Designing a minibinder against a PadR family regulator

This site on a PadR family transcriptional regulator from Chloroflexota poses a mixed chemical problem. Tyrosine rings and exposed backbone lie among charged side chains, beside a loop of glycine, arginine and proline. A binder has to cover the nonpolar parts while giving partners to the polar groups it takes out of water.

Target sequence: MSYKFLVLGLLSERPMSGYDIKKHVKTTLGAVTTASYGTLYPTLHKLLAEGSVEMQEIPQQGRPSKKLYFLTEQGRNELMAWLNRPAQADQVRREFLLKLYLARHLGAQQLREMVANRRRETETLLHTLEAGSHSVRTVEEQWIADYALSMCRAEINWLAQFEAQLGAA

Starting binder, 71 residues: SDEEDKDWLMELIFDVESFVFEPDFYTFKMADRLKKDIRFLIKITKNEKIKKKAEILLKIVQIRVEILKNQ

Co-folded model of the target and the binder:
């Protein structure tokens, strides 16, 4: 589960409050604003129940205790084991491709709109990635940004050619 | 300060969202502590916008506690 290992990775760097975790999940993935509310909390609670993460309350003067989350030794071992396994194939792209596979059930206008919507979504992501190019980044973040830019450009190109093909038929 | 109160509000929003999404994870003692923390922010903050948001959070927690009592 990608959120599990993101959370373990964040906590491997330092203990974090709940808001710190949420904030860094949003900035690291970029695409998870709405989904992170419904996915982050079950993920964190499962990690607590499994013993991969623990929470400690830190006393504060004149304020309620601050809740900090820590990576446990079990959680660190799980993170390292996961990092050492080959990357799994991405599952995210399957919905668009599945709909394309089933496209005989669509009218021509519906198919064109599905393809155009995908292109616009990818163009929006490209503009977001390009706008962020001025930020200070770690080398790993730069590798990911370069990958994402290349993949977005390639996908946009394929979709534009496909739209032209659909228009020519 | 307003910045400190805003940071504290953000932590309470996280805790309330966690409670809303996963109520079975919480005991009544944990929910009571969450209410206490929210009430304390309401009491001390001088920022009316922060106070209003904290009052909404308190209502959300109160409603969720009542739902849990009726399970």
């Amino acid at each position: 589960m990608s959120y599990k290992f993101l959370v373990l990775g964040l906590l491997s760097e330092r203990p974090m409050s709940g808001y710190d975790i949420k904030k860094h999940v949003k900035t690291t993935l970029g695409a998870v604003t709405t989904a992170s509310y419904g996915t982050l909390y079950p993920t964190l609670h499962k990690l607590l129940a499994e013993g991969s993460v623990e929470m400690q309350e830190i006393p504060q003067q004149g304020r309620p205790s601050k809740k900090l989350y820590f990576l446990t030794e079990q959680g660190r071992n799980e993170l390292m084991a996961w990092l050492n396994r080959p990357a799994q194939a991405d599952q995210v792209r399957r919905e668009f491709l599945l709909k394309l596979y089933l496209a005989r059930h669509l009218g021509a206008q519906q198919l064109r709109e599905m393809v155009a919507n995908r292109r616009r979504e990818t163009e929006t992501l490209l503009h977001t990635l390009e706008a962020g190019s001025h930020s200070v980044r770690t080398v790993e973040e730069q590798w990911i940004a370069d990958y994402a830019l290349s993949m977005c450009r390639a996908e946009i190109n394929w979709l534009a050619q496909f739209e032209a093909q659909l228009g020519a038929a | 300060s307003d910045e400190e109160d805003k940071d504290w509000l953000m932590e309470l929003i996280f805790d309330v969202e966690s409670f809303v999404f996963e109520p079975d994870f919480y005991t009544f003692k944990m929910a009571d502590r969450l209410k206490k923390d929210i009430r304390f922010l309401i009491k001390i903050t001088k920022n009316e916008k922060i106070k209003k948001k904290a009052e909404i959070l308190l209502k959300i927690v109160q409603i969720r506690v009542e739902i849990l009592k009726n399970q």

All structures and outcomes here come from calculations on the interface, not from experiments. Each round is made on the baseline, the best design so far, and its substitutions carry forward only where stated. Residues are the binder's unless marked as the target's.

1. E4→K/R33→N replaces two salt-bridging residues: E4 in helix 1 pairs with target R63, and R33 in helix 2 with target E57. The combination is predicted to be tolerated. K4 still lies against target R63, while N33 has no lasting contact. The bridges may add little, as is common for ion pairs that compete with water.

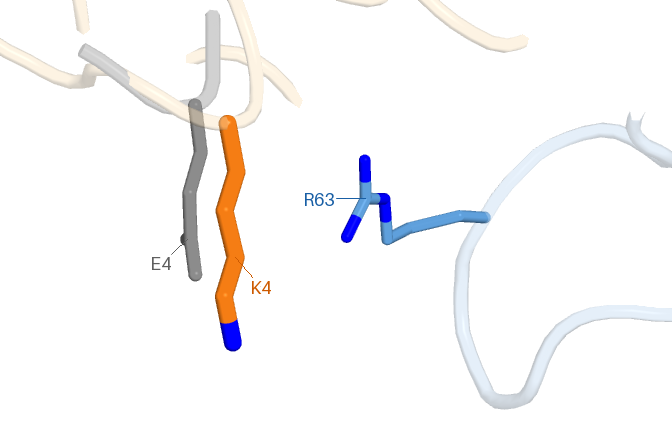
E4→K beside target R63, with the old side chain gray, the new one orange and the target's residues blue. Only one of the repeated predictions is pictured each time, with dashes for its possible hydrogen bonds; the discussion ignores those that don't recur across predictions.

2. F14→M changes a helix 1 ring that nestles among target G18, Y19, K22, Y41 and L44. The result is a large predicted loss. No reliable bound arrangement emerges, so there are no new contacts to read. Flexible methionine probably cannot fill this space as a broad, rigid ring does.

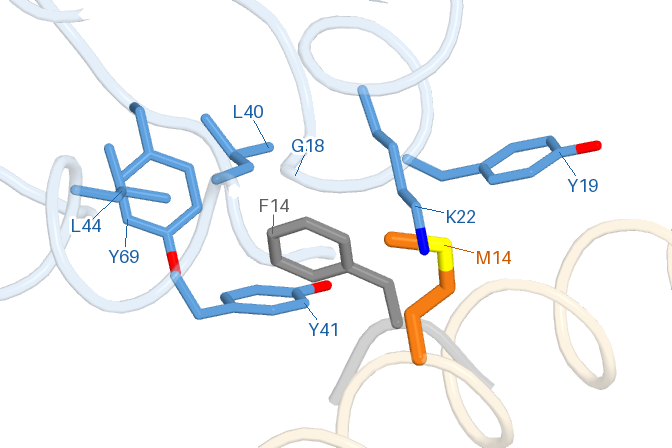
F14→M among target G18, Y19, K22, L40, Y41, L44 and Y69.

3. E22→K/I44→L alters a loop glutamate resting on target Y41, P42 and H45, and a helix 2 residue that grazes target R63. The calculation disfavors the pair. K22 keeps only target H45, L44 brushes target G62, and F14 adds target Y69. The reduced packing at 22 is the likelier cause, though neither substitution is tested alone.

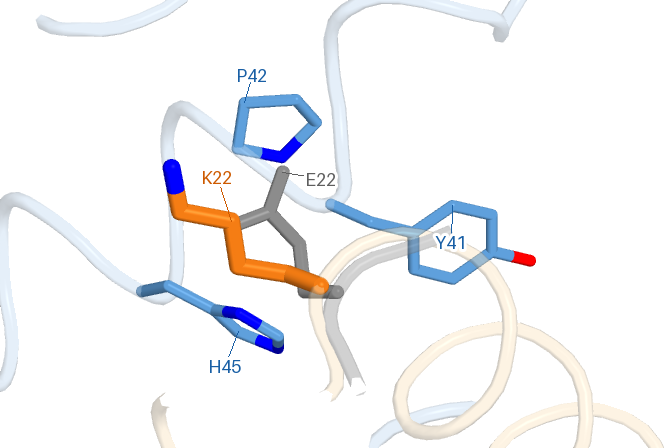
E22→K with target Y41, P42 and H45.

4. E4→K/E11→R reverses two charges on helix 1. E4 pairs with target R63, while E11 lies against target Y19 and hydrogen bonds to its backbone and to target S17. This is predicted to be damaging. K4 touches target R63, and R11 trades the glutamate's contacts for packing against target K66. Since K4 is tolerated in round 1, losing the hydrogen bond acceptor at 11 probably matters more.

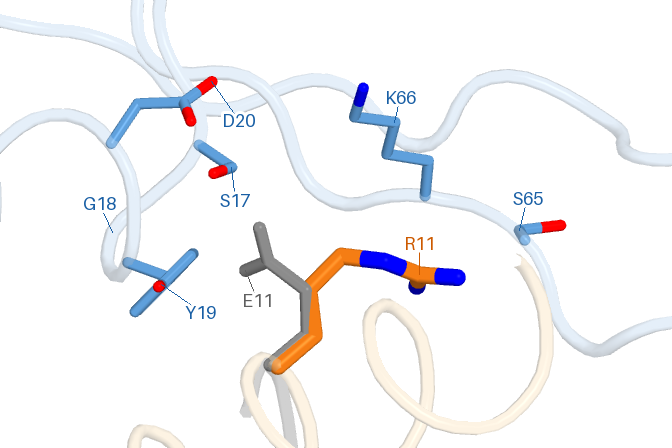
E11→R near target S17, G18, Y19 and K66.

5. F14→Y/E17→I/D37→V involves both helices. F14 sits between target Y19 and Y41, E17 pairs with target K22 and hydrogen bonds to target Y41, and D37 in helix 2 touches target P64. The set is strongly disfavored by the calculation, with no dependable placement of the binder. A crowded hydroxyl at 14 or lost polar bonds at 17 could be responsible, but the three effects cannot be separated.

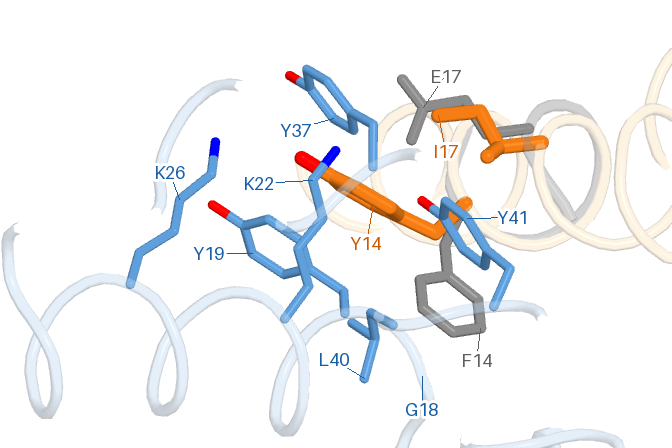
F14→Y/E17→I laid onto the earlier design's pose, near target Y19, K22 and Y41.

6. M10→F/E11→D/F25→P changes the helix 1 methionine on target Y19, the glutamate bonded to target S17 and Y19, and a loop ring on target H45. A predicted loss follows. F10 still meets target Y19, but D11 holds only target S17, P25 has no stable partner, and F21 leaves target G38. Proline may contribute by both removing a ring and constraining the loop.

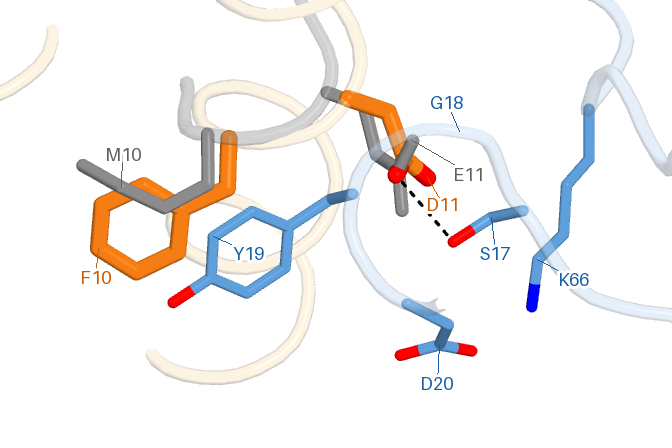
M10→F/E11→D near target S17, G18, Y19 and D20.

7. M10→N/E11→D replaces the same neighbors of target Y19 and S17. The prediction is essentially unchanged. N10 rests on target Y19, and D11 again bonds only to target S17. The shorter acid apparently suffices, which points to F10 or P25 as the trouble in round 6.

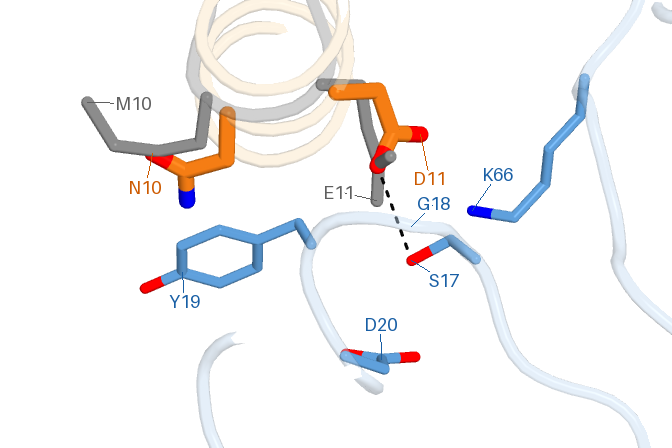
M10→N/E11→D near target S17, G18, Y19 and D20.

8. W8→Y/K36→E shrinks a helix 1 ring lying on target R63 and P64, and reverses a helix 2 charge with no steady partner. The calculation is indifferent. Y8 keeps target P64, E36 stays unengaged, and I44 settles against target R63. The full indole seems unnecessary at 8.

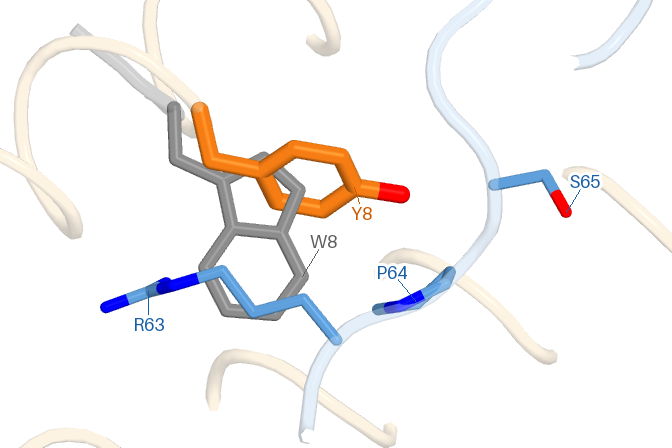
W8→Y beside target R63, P64 and S65.

9. M10→K puts a charge where methionine leans on target Y19. It is predicted to be tolerated. Lysine keeps the contact, probably because its methylene groups can lie along the ring while its amine stays in water.

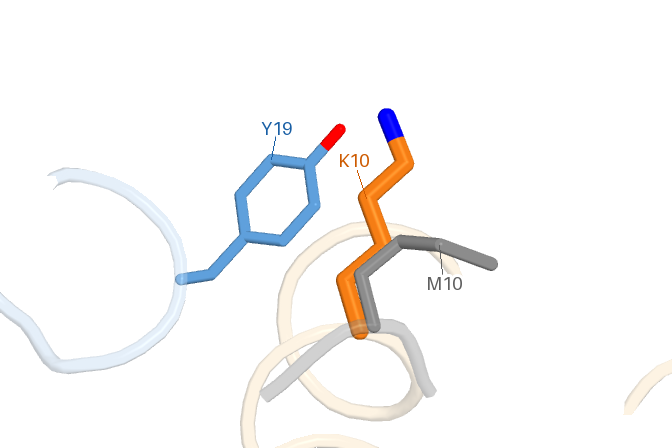
M10→K beside target Y19.

10. F40→W enlarges the helix 2 ring covering target G62, R63 and P64. It is favored by the calculation and becomes the baseline. W40 retains target R63 and P64 and hydrogen bonds to the backbone of target G62. That bond, which a phenyl ring cannot donate, may explain the gain. Meanwhile W8 shifts from target R63 to target K66, and D5 loses its bridge to target R63.

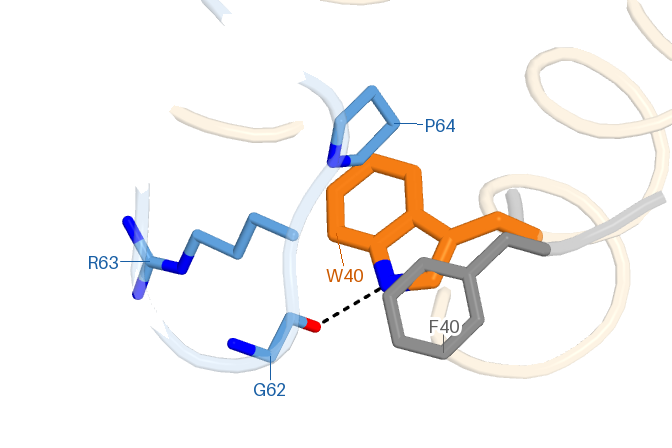
F40→W with target G62, R63 and P64.

11. Y26→R replaces a loop tyrosine that only skims target H45. The outcome is a predicted loss. R26 finds no steady partner, E22 leaves target Y41 and P42, and R33 comes close to the like charge of target K67. The tyrosine's own contact hardly explains this, so it may help by positioning the loop.

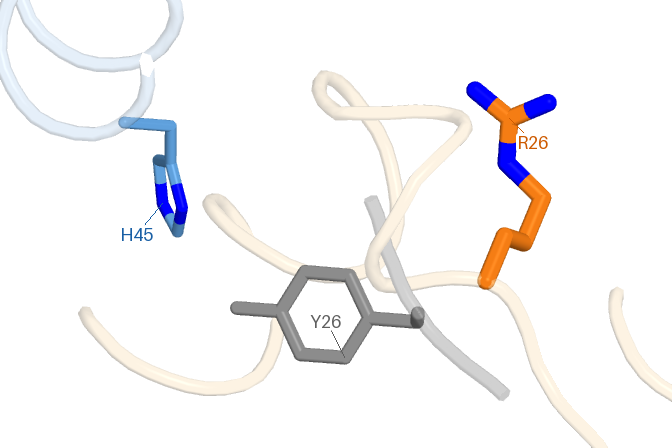
Y26→R near target H45.

12. W8→L/M10→R/F25→Y changes three packing residues: W8 on target P64 and K66, M10 on target Y19, and F25 on target H45. Together they are predicted to be advantageous, and all enter the baseline. L8, R10 and Y25 meet target P64, Y19 and H45, respectively. E11 gains a hydrogen bond to the backbone of target G18 and no longer sits close to the negative charge of target D20. Better seating of E11 may be the benefit, but no single substitution can claim it.

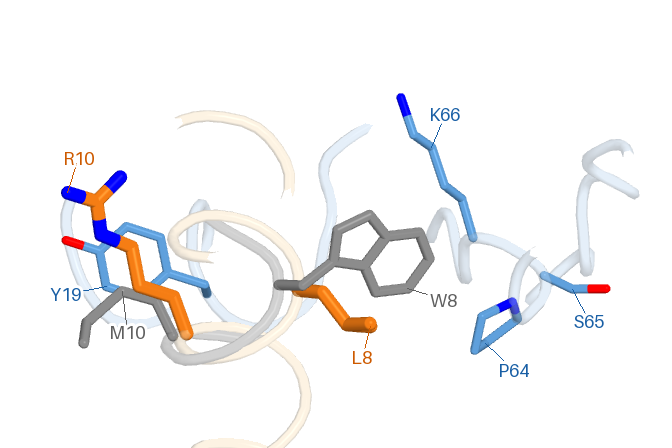
W8→L/M10→R with target Y19, P64, S65 and K66.

13. L8→D/R10→L puts an acid at the contact with target P64 and removes the charge beside target Y19. The result is neutral in the calculation. D8 hydrogen bonds to target Q60 and pairs with target R63, which I44 now also touches, while L10 keeps target Y19. The new polar bonds may only offset lost packing and the cost of desolvating aspartate.

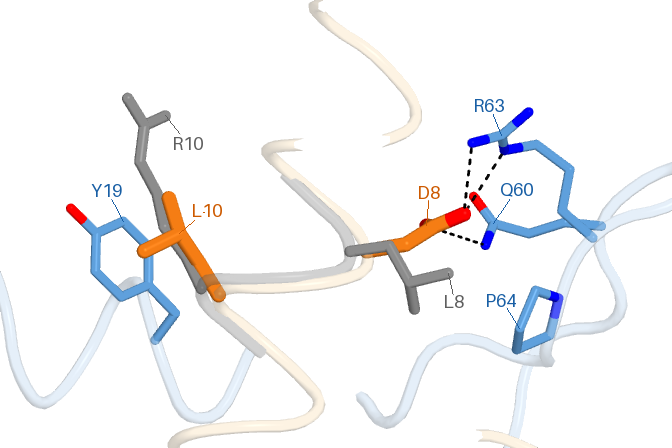
L8→D/R10→L with target Y19, Q60, R63 and P64.

14. W40→F restores the smaller ring where tryptophan now covers target G62, R63 and P64. The reversal is predicted to be tolerated, and the baseline keeps W40. F40 covers the same residues. The indole's hydrogen bond is absent from this baseline, which may be why the rings are now interchangeable.

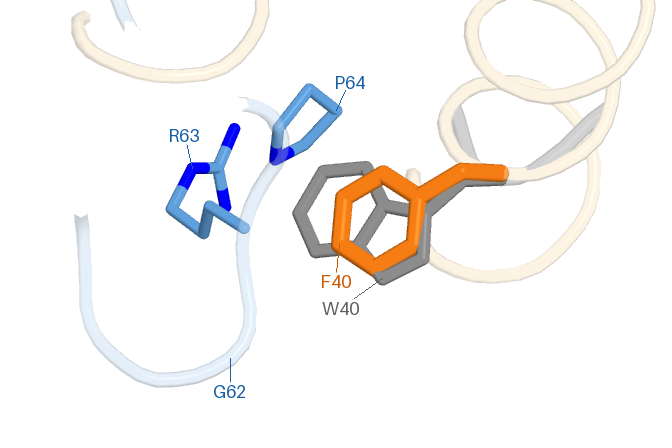
W40→F with target G62, R63 and P64.

15. E4→Q/R33→N neutralizes E4, now in only glancing contact with target R63, and R33, which bridges to target E57. Neither a gain nor a loss is predicted. Q4 makes a backbone hydrogen bond with target R63, and N33 disengages. As in round 1, these charges appear dispensable.

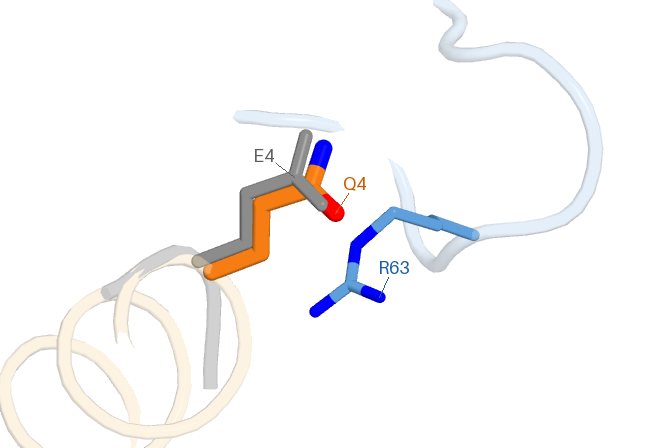
E4→Q beside target R63.

16. F21→V/W40→F shrinks a ring on target Y41, at the end of helix 1, and the ring over target G62, R63 and P64. This brings a predicted gain, and both substitutions join the baseline. V21 reaches target P42 as well as Y41, while F40 keeps the loop contacts. Because W40→F alone is neutral in round 14, valine probably supplies the gain, perhaps through a closer fit.

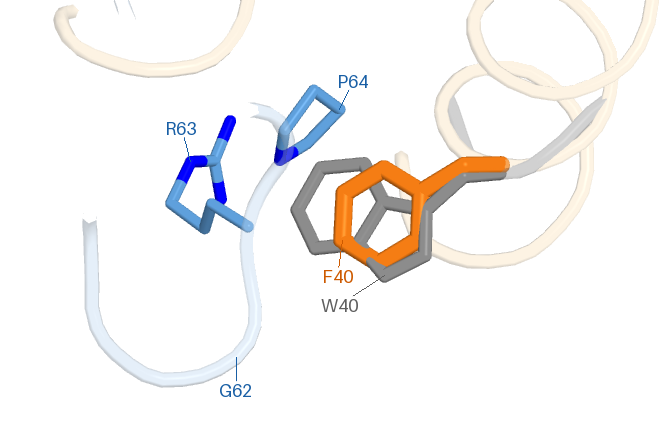
W40→F against target G62, R63 and P64.

17. F14→N/I44→L replaces the ring held among target G18, K22, Y41 and L44, along with the isoleucine grazing target R63. The pair is predicted to be severely damaging. N14 touches target Y19 and Y41 and hydrogen bonds to the latter, while L44 stays marginal. E11 loses its bond to target G18, and V21 leaves target P42. Given round 2, the likely cause is that a small amide cannot replace the ring's nonpolar bulk.

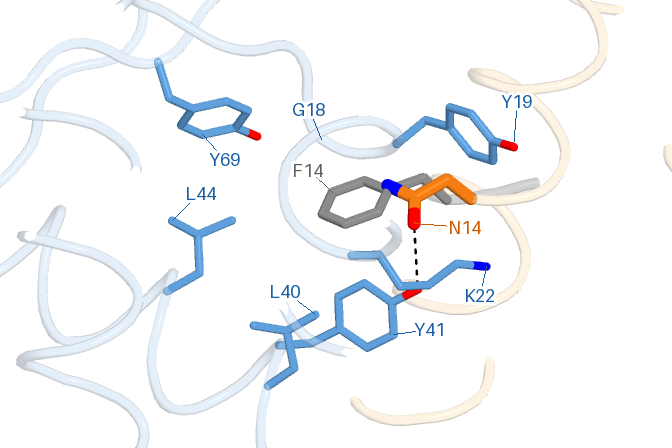
F14→N among target G18, Y19, K22, L40, Y41, L44 and Y69.

The best design is the baseline from round 16. It differs from the start by W8→L/M10→R/F21→V/F25→Y and is strongly favored over it by the calculation.

Final binder: SDEEDKDLLRELIFDVESFVVEPDYYTFKMADRLKKDIRFLIKITKNEKIKKKAEILLKIVQIRVEILKNQ

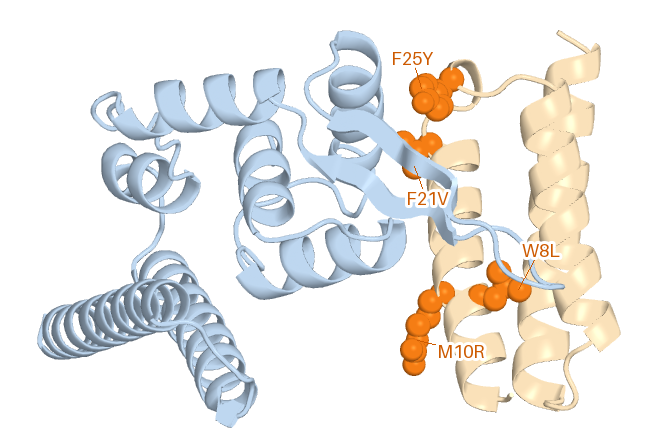
The final complex, with the target pale blue, the binder pale orange and side chains that differ from the start as orange spheres.

For this target, the predictions favor a helix that places phenylalanine at 14 against target G18, K22, Y41 and L44, with an acid at 11 facing target S17 and the adjoining backbone. They prefer compact valine at 21 and support keeping E22 and aromatic residues at 25 and 26 near target H45. D15, E17 and S18 supply polar bonds to target K67, K22 and H45, respectively, though none is tested alone.

Either phenylalanine or tryptophan at 40 can cover the target's loop around P64. Positions 4, 8, 10 and 33 accept varied chemistry, and salt bridges there bring little predicted benefit. The changes to avoid are those seen in disfavored designs: replacing F14, putting a positive charge at 11, 22 or 26, and possibly introducing proline at 25.